User: The target is the chromosomal replication initiator DnaA C-terminal domain-containing protein from Paracoccaceae.

Target sequence: MMDPSRVIEAVCAFHEIAYVDLTGPGKTPQICWPRHELIRLLNTKTTCSIMAIGRLVGGRDSSTVRASLNQVQRRVTEDLAYAEHFWRLERFVASYEIRPSAVTALTRARRLIGKGANDAPADAEACGIALLTAATILGSPELSDAEARRAALLALGQTAA

Starting minibinder: MRPRSERERLFEQARQEFKEILKEIDEIVAELLSGKPRRETRKKILRVLEKLFDIIQRAYALQ

This is the structural model for those sequences.
């Protein structure tokens, strides 16, 4: 059993969609199908009721949630390529619980810096900016390991020898 | 609003936690210099960052 917030984070990460767009009013297939999939995974991976799922996905009523569940089930049954896609998504979501939440930490850091930076101790804010910068550098696929380590050391106030 | 002595105690607790964060940053620097896999070091940075912003949020609430 997974925490609903972890399921939501994983689906957003898999599809590269922001939570606000996933739970908003958009009806294009690029938004609707990830939303149907989130509803299905909340139903199967958490203890959420149909009504609770509706609240989590933009205040949708129970009949809308049930319709989404039916659409996913039908498509998994009828479309082999989609079934393979859904199994990849399900495996990604299941493994997400054991991985560090890099997106959550960076999002939280940016929000706190933007919201409360004026009232935070200057040394703590400077450390936060340095750590965020170093983490961003180390996650850059465009940099070699040597380049990334050197740049991260500079961000933390160290010079590579 | 909290009494002055309680605010002072909570600020001192936050200061001690920040000193621990500084030690963890030193460990991160040592990992980078030793050539450990950057994915592992990035994970540690993100854990330390979460701790740090919890401290900042609490310190902000005490002002």

Expert: Every structure and binding outcome discussed here is a computational prediction, not a measurement.

User: What do Q57→P and A59→L do in the binder's second helix?

Expert: Predicted binding is much stronger, and this variant becomes the working design. The starting binder has no reliable placement, whereas L59 now rests against target P121. P57 makes no lasting contact. The larger leucine may supply a hydrophobic anchor, but the two changes cannot be credited separately.

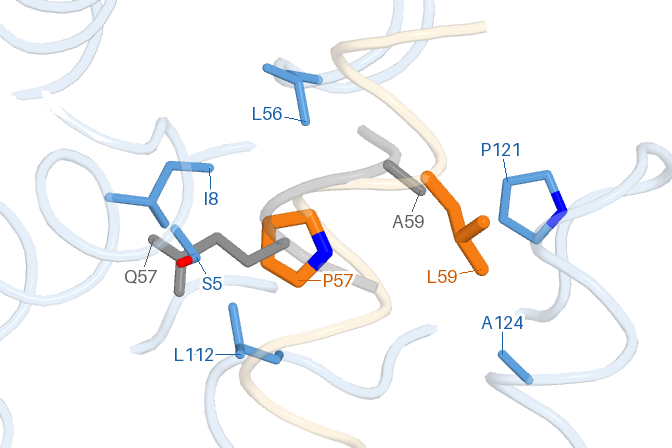
A59→L and Q57→P with target P121 and A124, showing old side chains in gray, new ones in orange and target residues in blue. Here and below, any dashes link polar atoms that lie close in one sampled model; only those that persist from model to model count as bonds in the text.

User: What about V29→A in the first helix and I45→T in the second?

Expert: The modelled interaction gets weaker. Position 29 trades target L153 and L156 for Q158, and position 45 loses target A134. Despite new contacts elsewhere, the smaller side chains probably cover this nonpolar surface less well.

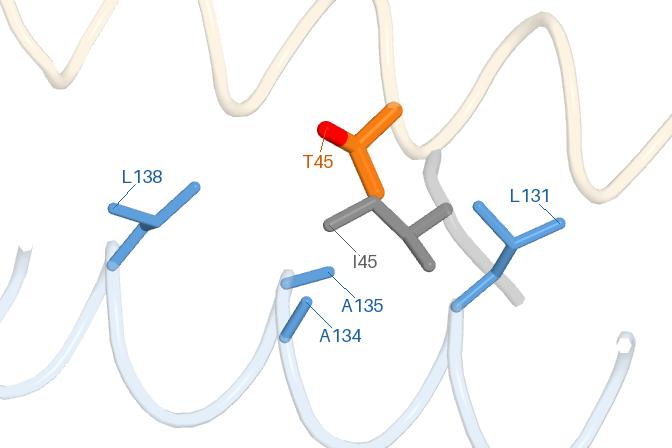
I45→T beside target L131, A134 and A135.

User: And I45→T with F53→E and Y60→E?

Expert: This is expected to be a much weaker binder, with no dependable placement. F53 had no stable contact, but I45 lay against target L131, A134 and A135, while Y60 touched target P121 and hydrogen-bonded to E125. Disturbing both patches may be too costly.

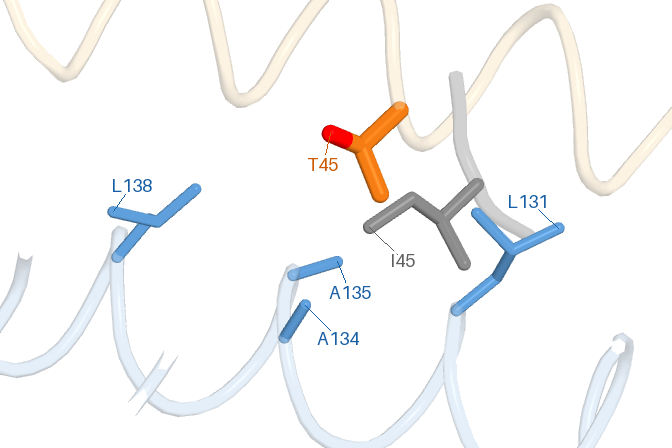
I45→T with target L131, A135 and L138.

User: How do I25→W, I56→V and Q63→E fare?

Expert: They underperform badly in silico. W25 adds target A130 and L156 to isoleucine's partners, C127 and L131, but the binder shifts. V56 only grazes target A124 and E125, and position 63 loses its faint contact with P121. The bulky tryptophan may displace the helices.

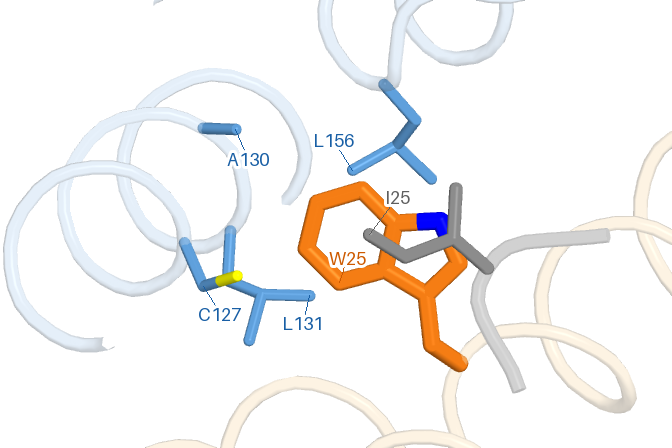
I25→W among target C127, A130, L131 and L156.

User: What happens with L33→E, T41→V and L52→N?

Expert: The combination is predicted to be beneficial and becomes the working design, retaining P57 and L59. V41 sits against target L138, which threonine only brushed. N52 replaces leucine's contacts with target A124 and C127 with a hydrogen bond to the A124 backbone, and E33 still touches target L153. Binder L46 and V48 also join the interface. Better nonpolar contact and the new bond could both contribute.

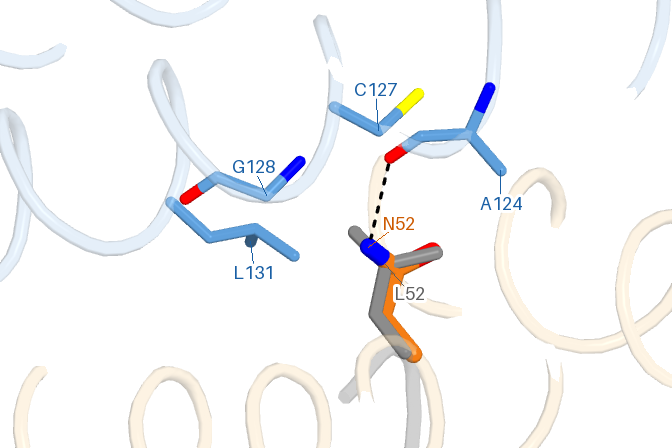
L52→N near target A124, C127 and G128.

User: What about R38→E with I45→V?

Expert: Predicted binding is far weaker. R38, in the second helix, formed a salt bridge with target D145 and a hydrogen bond to the L143 backbone. Glutamate loses both and brings a negative charge near D145, probably causing repulsion. The shorter V45 also loses target A134.

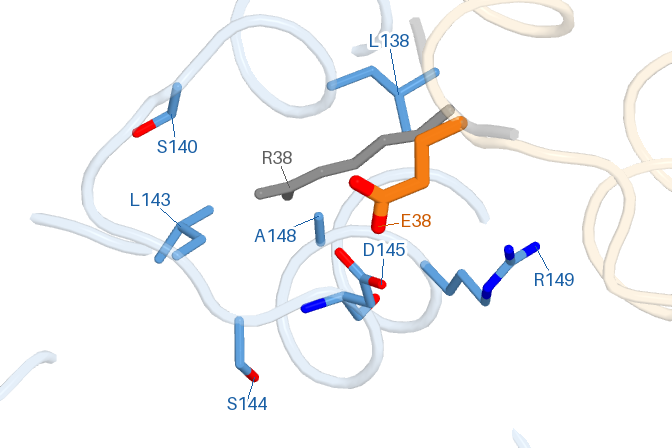
R38→E beside target L143 and D145.

User: And I45→L, L46→F and I56→L?

Expert: The modelled interaction weakens sharply. All three positions keep their target partners, so the contacts do not explain the drop. Side-chain shape may matter even when hydrophobic character is preserved.

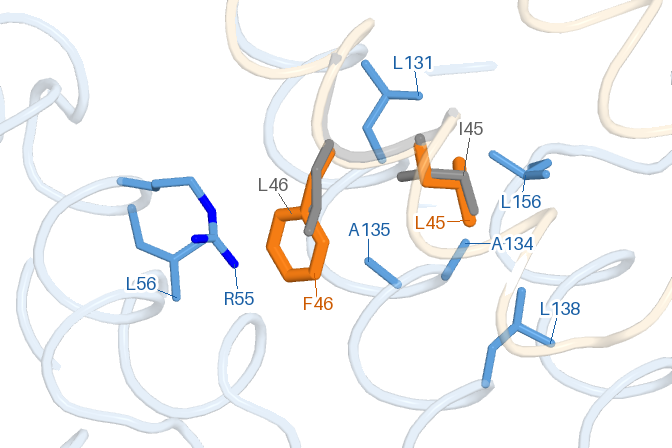
I45→L and L46→F with target L131, A134 and A135.

User: How about V29→A, I45→T and Y60→E together?

Expert: They are predicted to be deleterious. A29 loses target L153 and L156, and T45 loses A134. E60 gives up tyrosine's hydrogen bond to target E125 and places a like charge beside it, a plausible further cost.

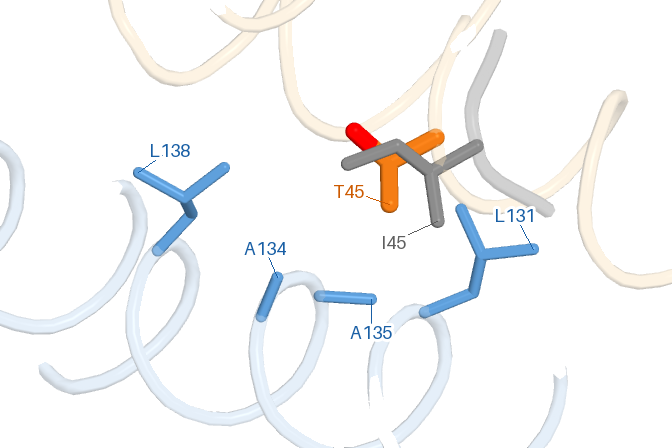
I45→T near target L131, A134 and A135.

User: What do L22→Y, E33→I and R38→Y do?

Expert: Predicted binding falls steeply, and the binder has no convincing position. L22, in the first helix, fitted against target A109 and R110, where tyrosine may be too large. E33 touched target L153, and Y38 cannot reproduce arginine's salt bridge to D145.

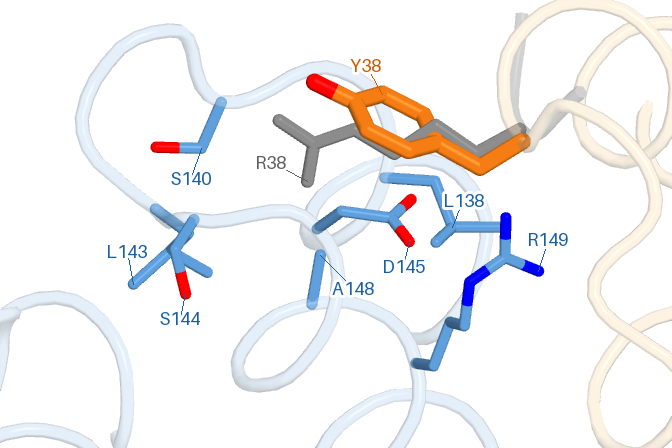
R38→Y with target L138, L143 and D145.

User: And K19→L, L22→V and R42→D?

Expert: This variant underperforms in silico. L19 keeps target I113, while V22 exchanges target A109 for L106. D42 gains a salt bridge with target R55 but loses arginine's hydrogen bond to the A135 backbone. Binder R38 also loses its bridge to D145, so the new charge pair apparently does not cover the losses.

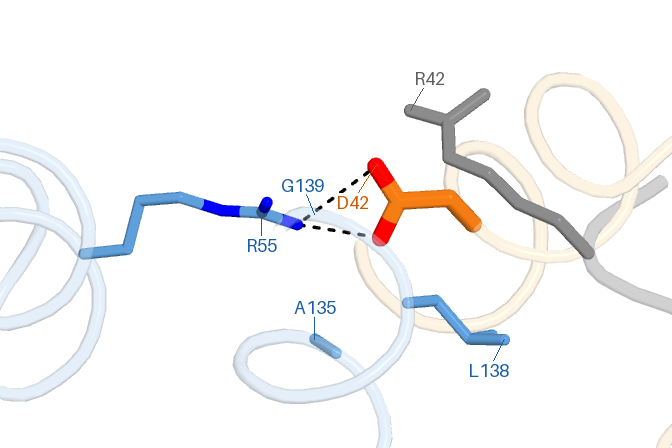
R42→D with target R55, A135 and L138.

User: What about F11→R, I21→V and Y60→E?

Expert: Predicted binding is weaker. Position 11 stays off the interface, and V21 just brushes target L131. E60 loses tyrosine's hold on target P121 and E125, and binder L46, V48 and N52 lose contacts too. Removing the tyrosine is the likeliest cause, though it is not isolated.

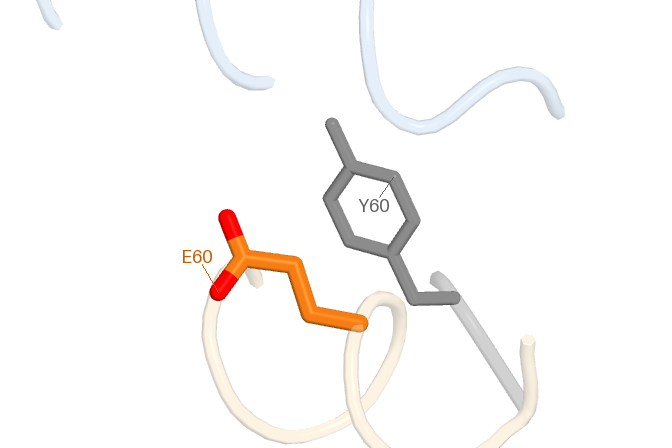
Y60→E, with no target residue near enough to be drawn.

User: How do F11→R, F18→M and N52→L compare?

Expert: The result is expected to be a weaker binder. R11 only skims target N118 and D119. F18, in the first helix, covered target D123, A124 and C127, but methionine reaches only A124. L52 touches target C127 but cannot hydrogen-bond to A124. Either loss could matter.

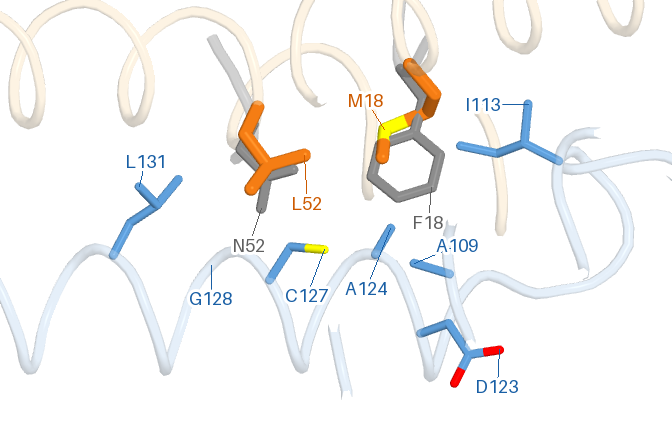
F18→M and N52→L around target D123, A124 and C127.

User: What happens with L32→W, R42→I and Q63→D?

Expert: The modelled interaction gets much weaker, with no trustworthy placement. L32 nestled against target L138 and L153, where tryptophan may not fit. Isoleucine cannot make R42's side-chain hydrogen bond to target A135. Q63 had little contact to lose.

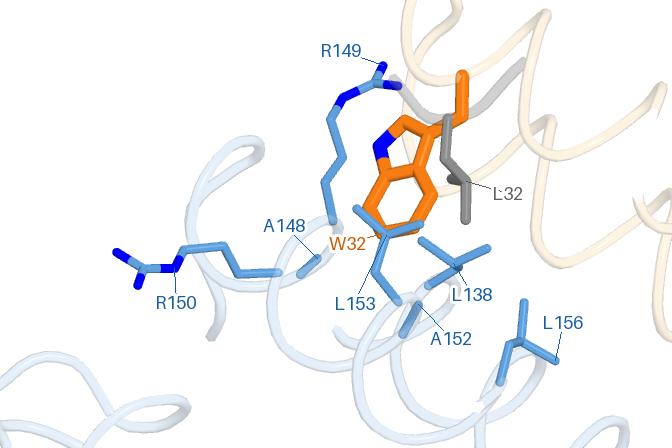
L32→W among target L138, R149 and L153.

User: And D26→S, R38→Q and I56→F?

Expert: They are predicted to be strongly deleterious. S26 loses the salt bridge to target R110, and neutral Q38 replaces the bridge to D145 with a hydrogen bond to its backbone. F56 keeps target A124 but not E125. The binder shifts and its Y60 also leaves E125, so lost charge pairing and extra bulk may both be involved.

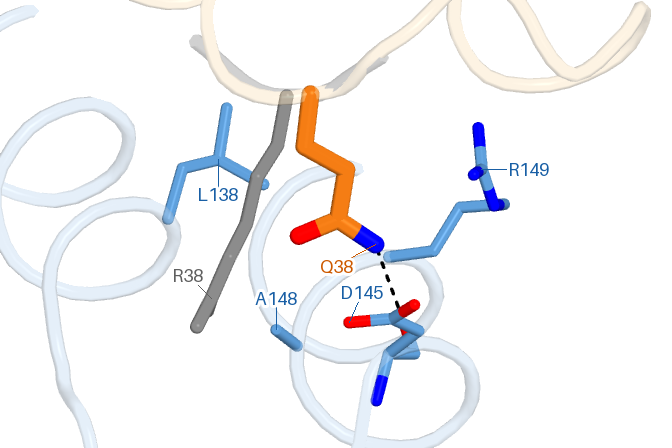
R38→Q beside target L138 and D145.

User: What about F18→A, I28→L and K36→R?

Expert: This variant underperforms greatly in silico and finds no reliable binding position. I28 only grazed target L131 and L156, and K36, in the connecting loop, made a backbone hydrogen bond with target R149. Those substitutions are conservative, so suspicion falls on losing the ring that covered target D123, A124 and C127.

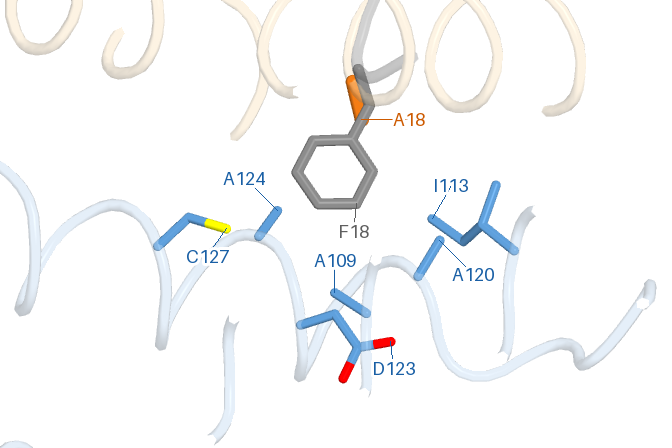
F18→A with target D123, A124 and C127.

User: How do F18→L and R38→K fare?

Expert: They are predicted to be roughly neutral, and the working design stays. L18 trades target C127 for A120, while binder I21 and L22 take up C127. K38 touches target L138 and D145 without arginine's salt bridge or hydrogen bond. Keeping hydrophobic bulk at 18 and positive charge at 38 may be enough.

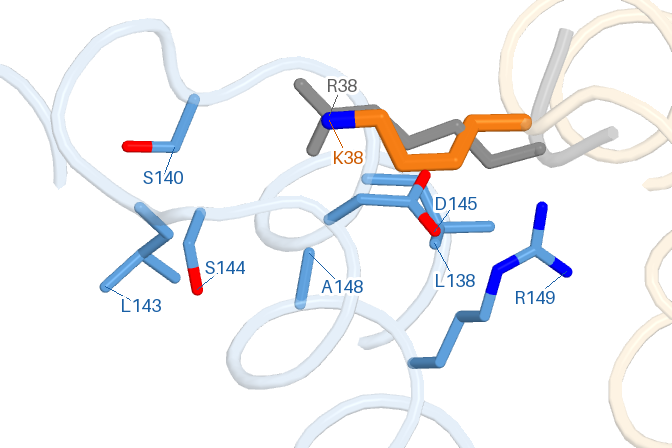
R38→K near target L138 and D145.

User: And D26→E, E33→I and I45→E?

Expert: Predicted binding is far weaker, and the binder's placement becomes uncertain. D26 paired with target R110, and E33 touched L153. The most suspect change is at 45, which would bury a charge against nonpolar target L131, A134 and A135.

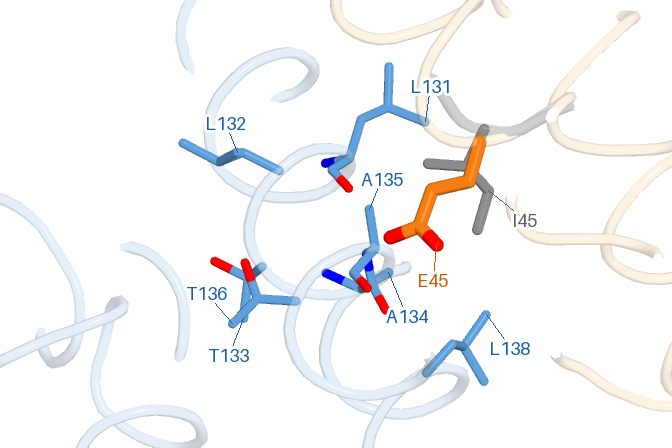
I45→E among target L131, A134 and A135.

User: What do I45→T, N52→A and Y60→E do?

Expert: The modelled interaction is much weaker. T45 loses target A134, A52 cannot hydrogen-bond to the A124 backbone, and E60 keeps P121 but loses E125. These losses along the second helix probably add up.

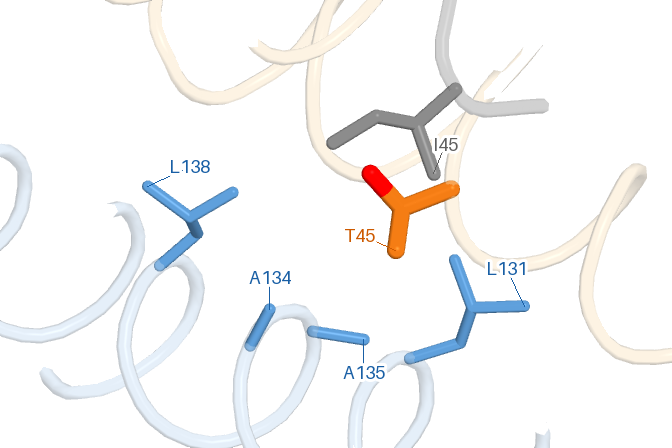
I45→T against target L131 and A135.

User: Which design is best overall, and what does this target want?

Expert: The best carries Q57→P, A59→L, L33→E, T41→V and L52→N. It has a confidently modelled interface and is expected to be a much stronger binder than the start.

Final sequence: MRPRSERERLFEQARQEFKEILKEIDEIVAELESGKPRREVRKKILRVLEKNFDIIPRLYALQ

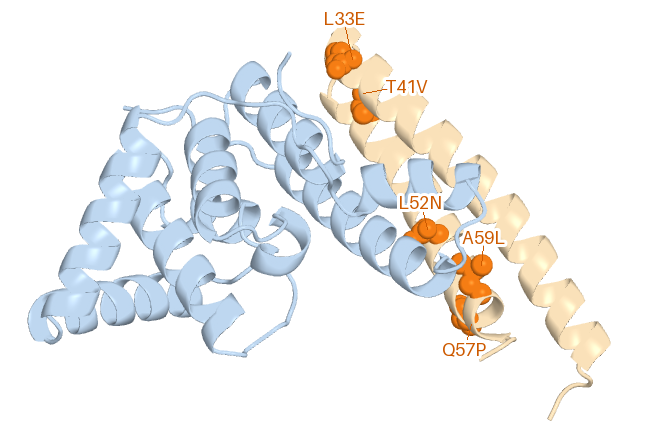
The whole final complex, with the target pale blue, the binder pale orange and side chains that differ from the start as orange spheres.

The predictions favor two helices presenting well-fitted hydrophobic side chains. On the first, binder F18, L22, I25, V29 and L32 cover a surface that includes target A109, C127, L131 and L153, with leucine apparently tolerable at 18. On the second, V41, I45, L49, I56 and L59 follow the target from L138 to P121. Every variant replacing I45 fares worse, although each carries other changes too.

Around this core, the predictions favor an acid at binder 26 facing target R110 and a positive charge at 38 near D145. They also favor hydrogen bonds from binder R42 and N52 to the backbone of target A135 and A124, and from Y60 to E125.

They disfavor acids at binder 38, 45 and 60, small side chains at 18 and 29, and large aromatics at 22, 25, 32 and 56. Because all changes come in groups, these preferences for individual positions remain inferences.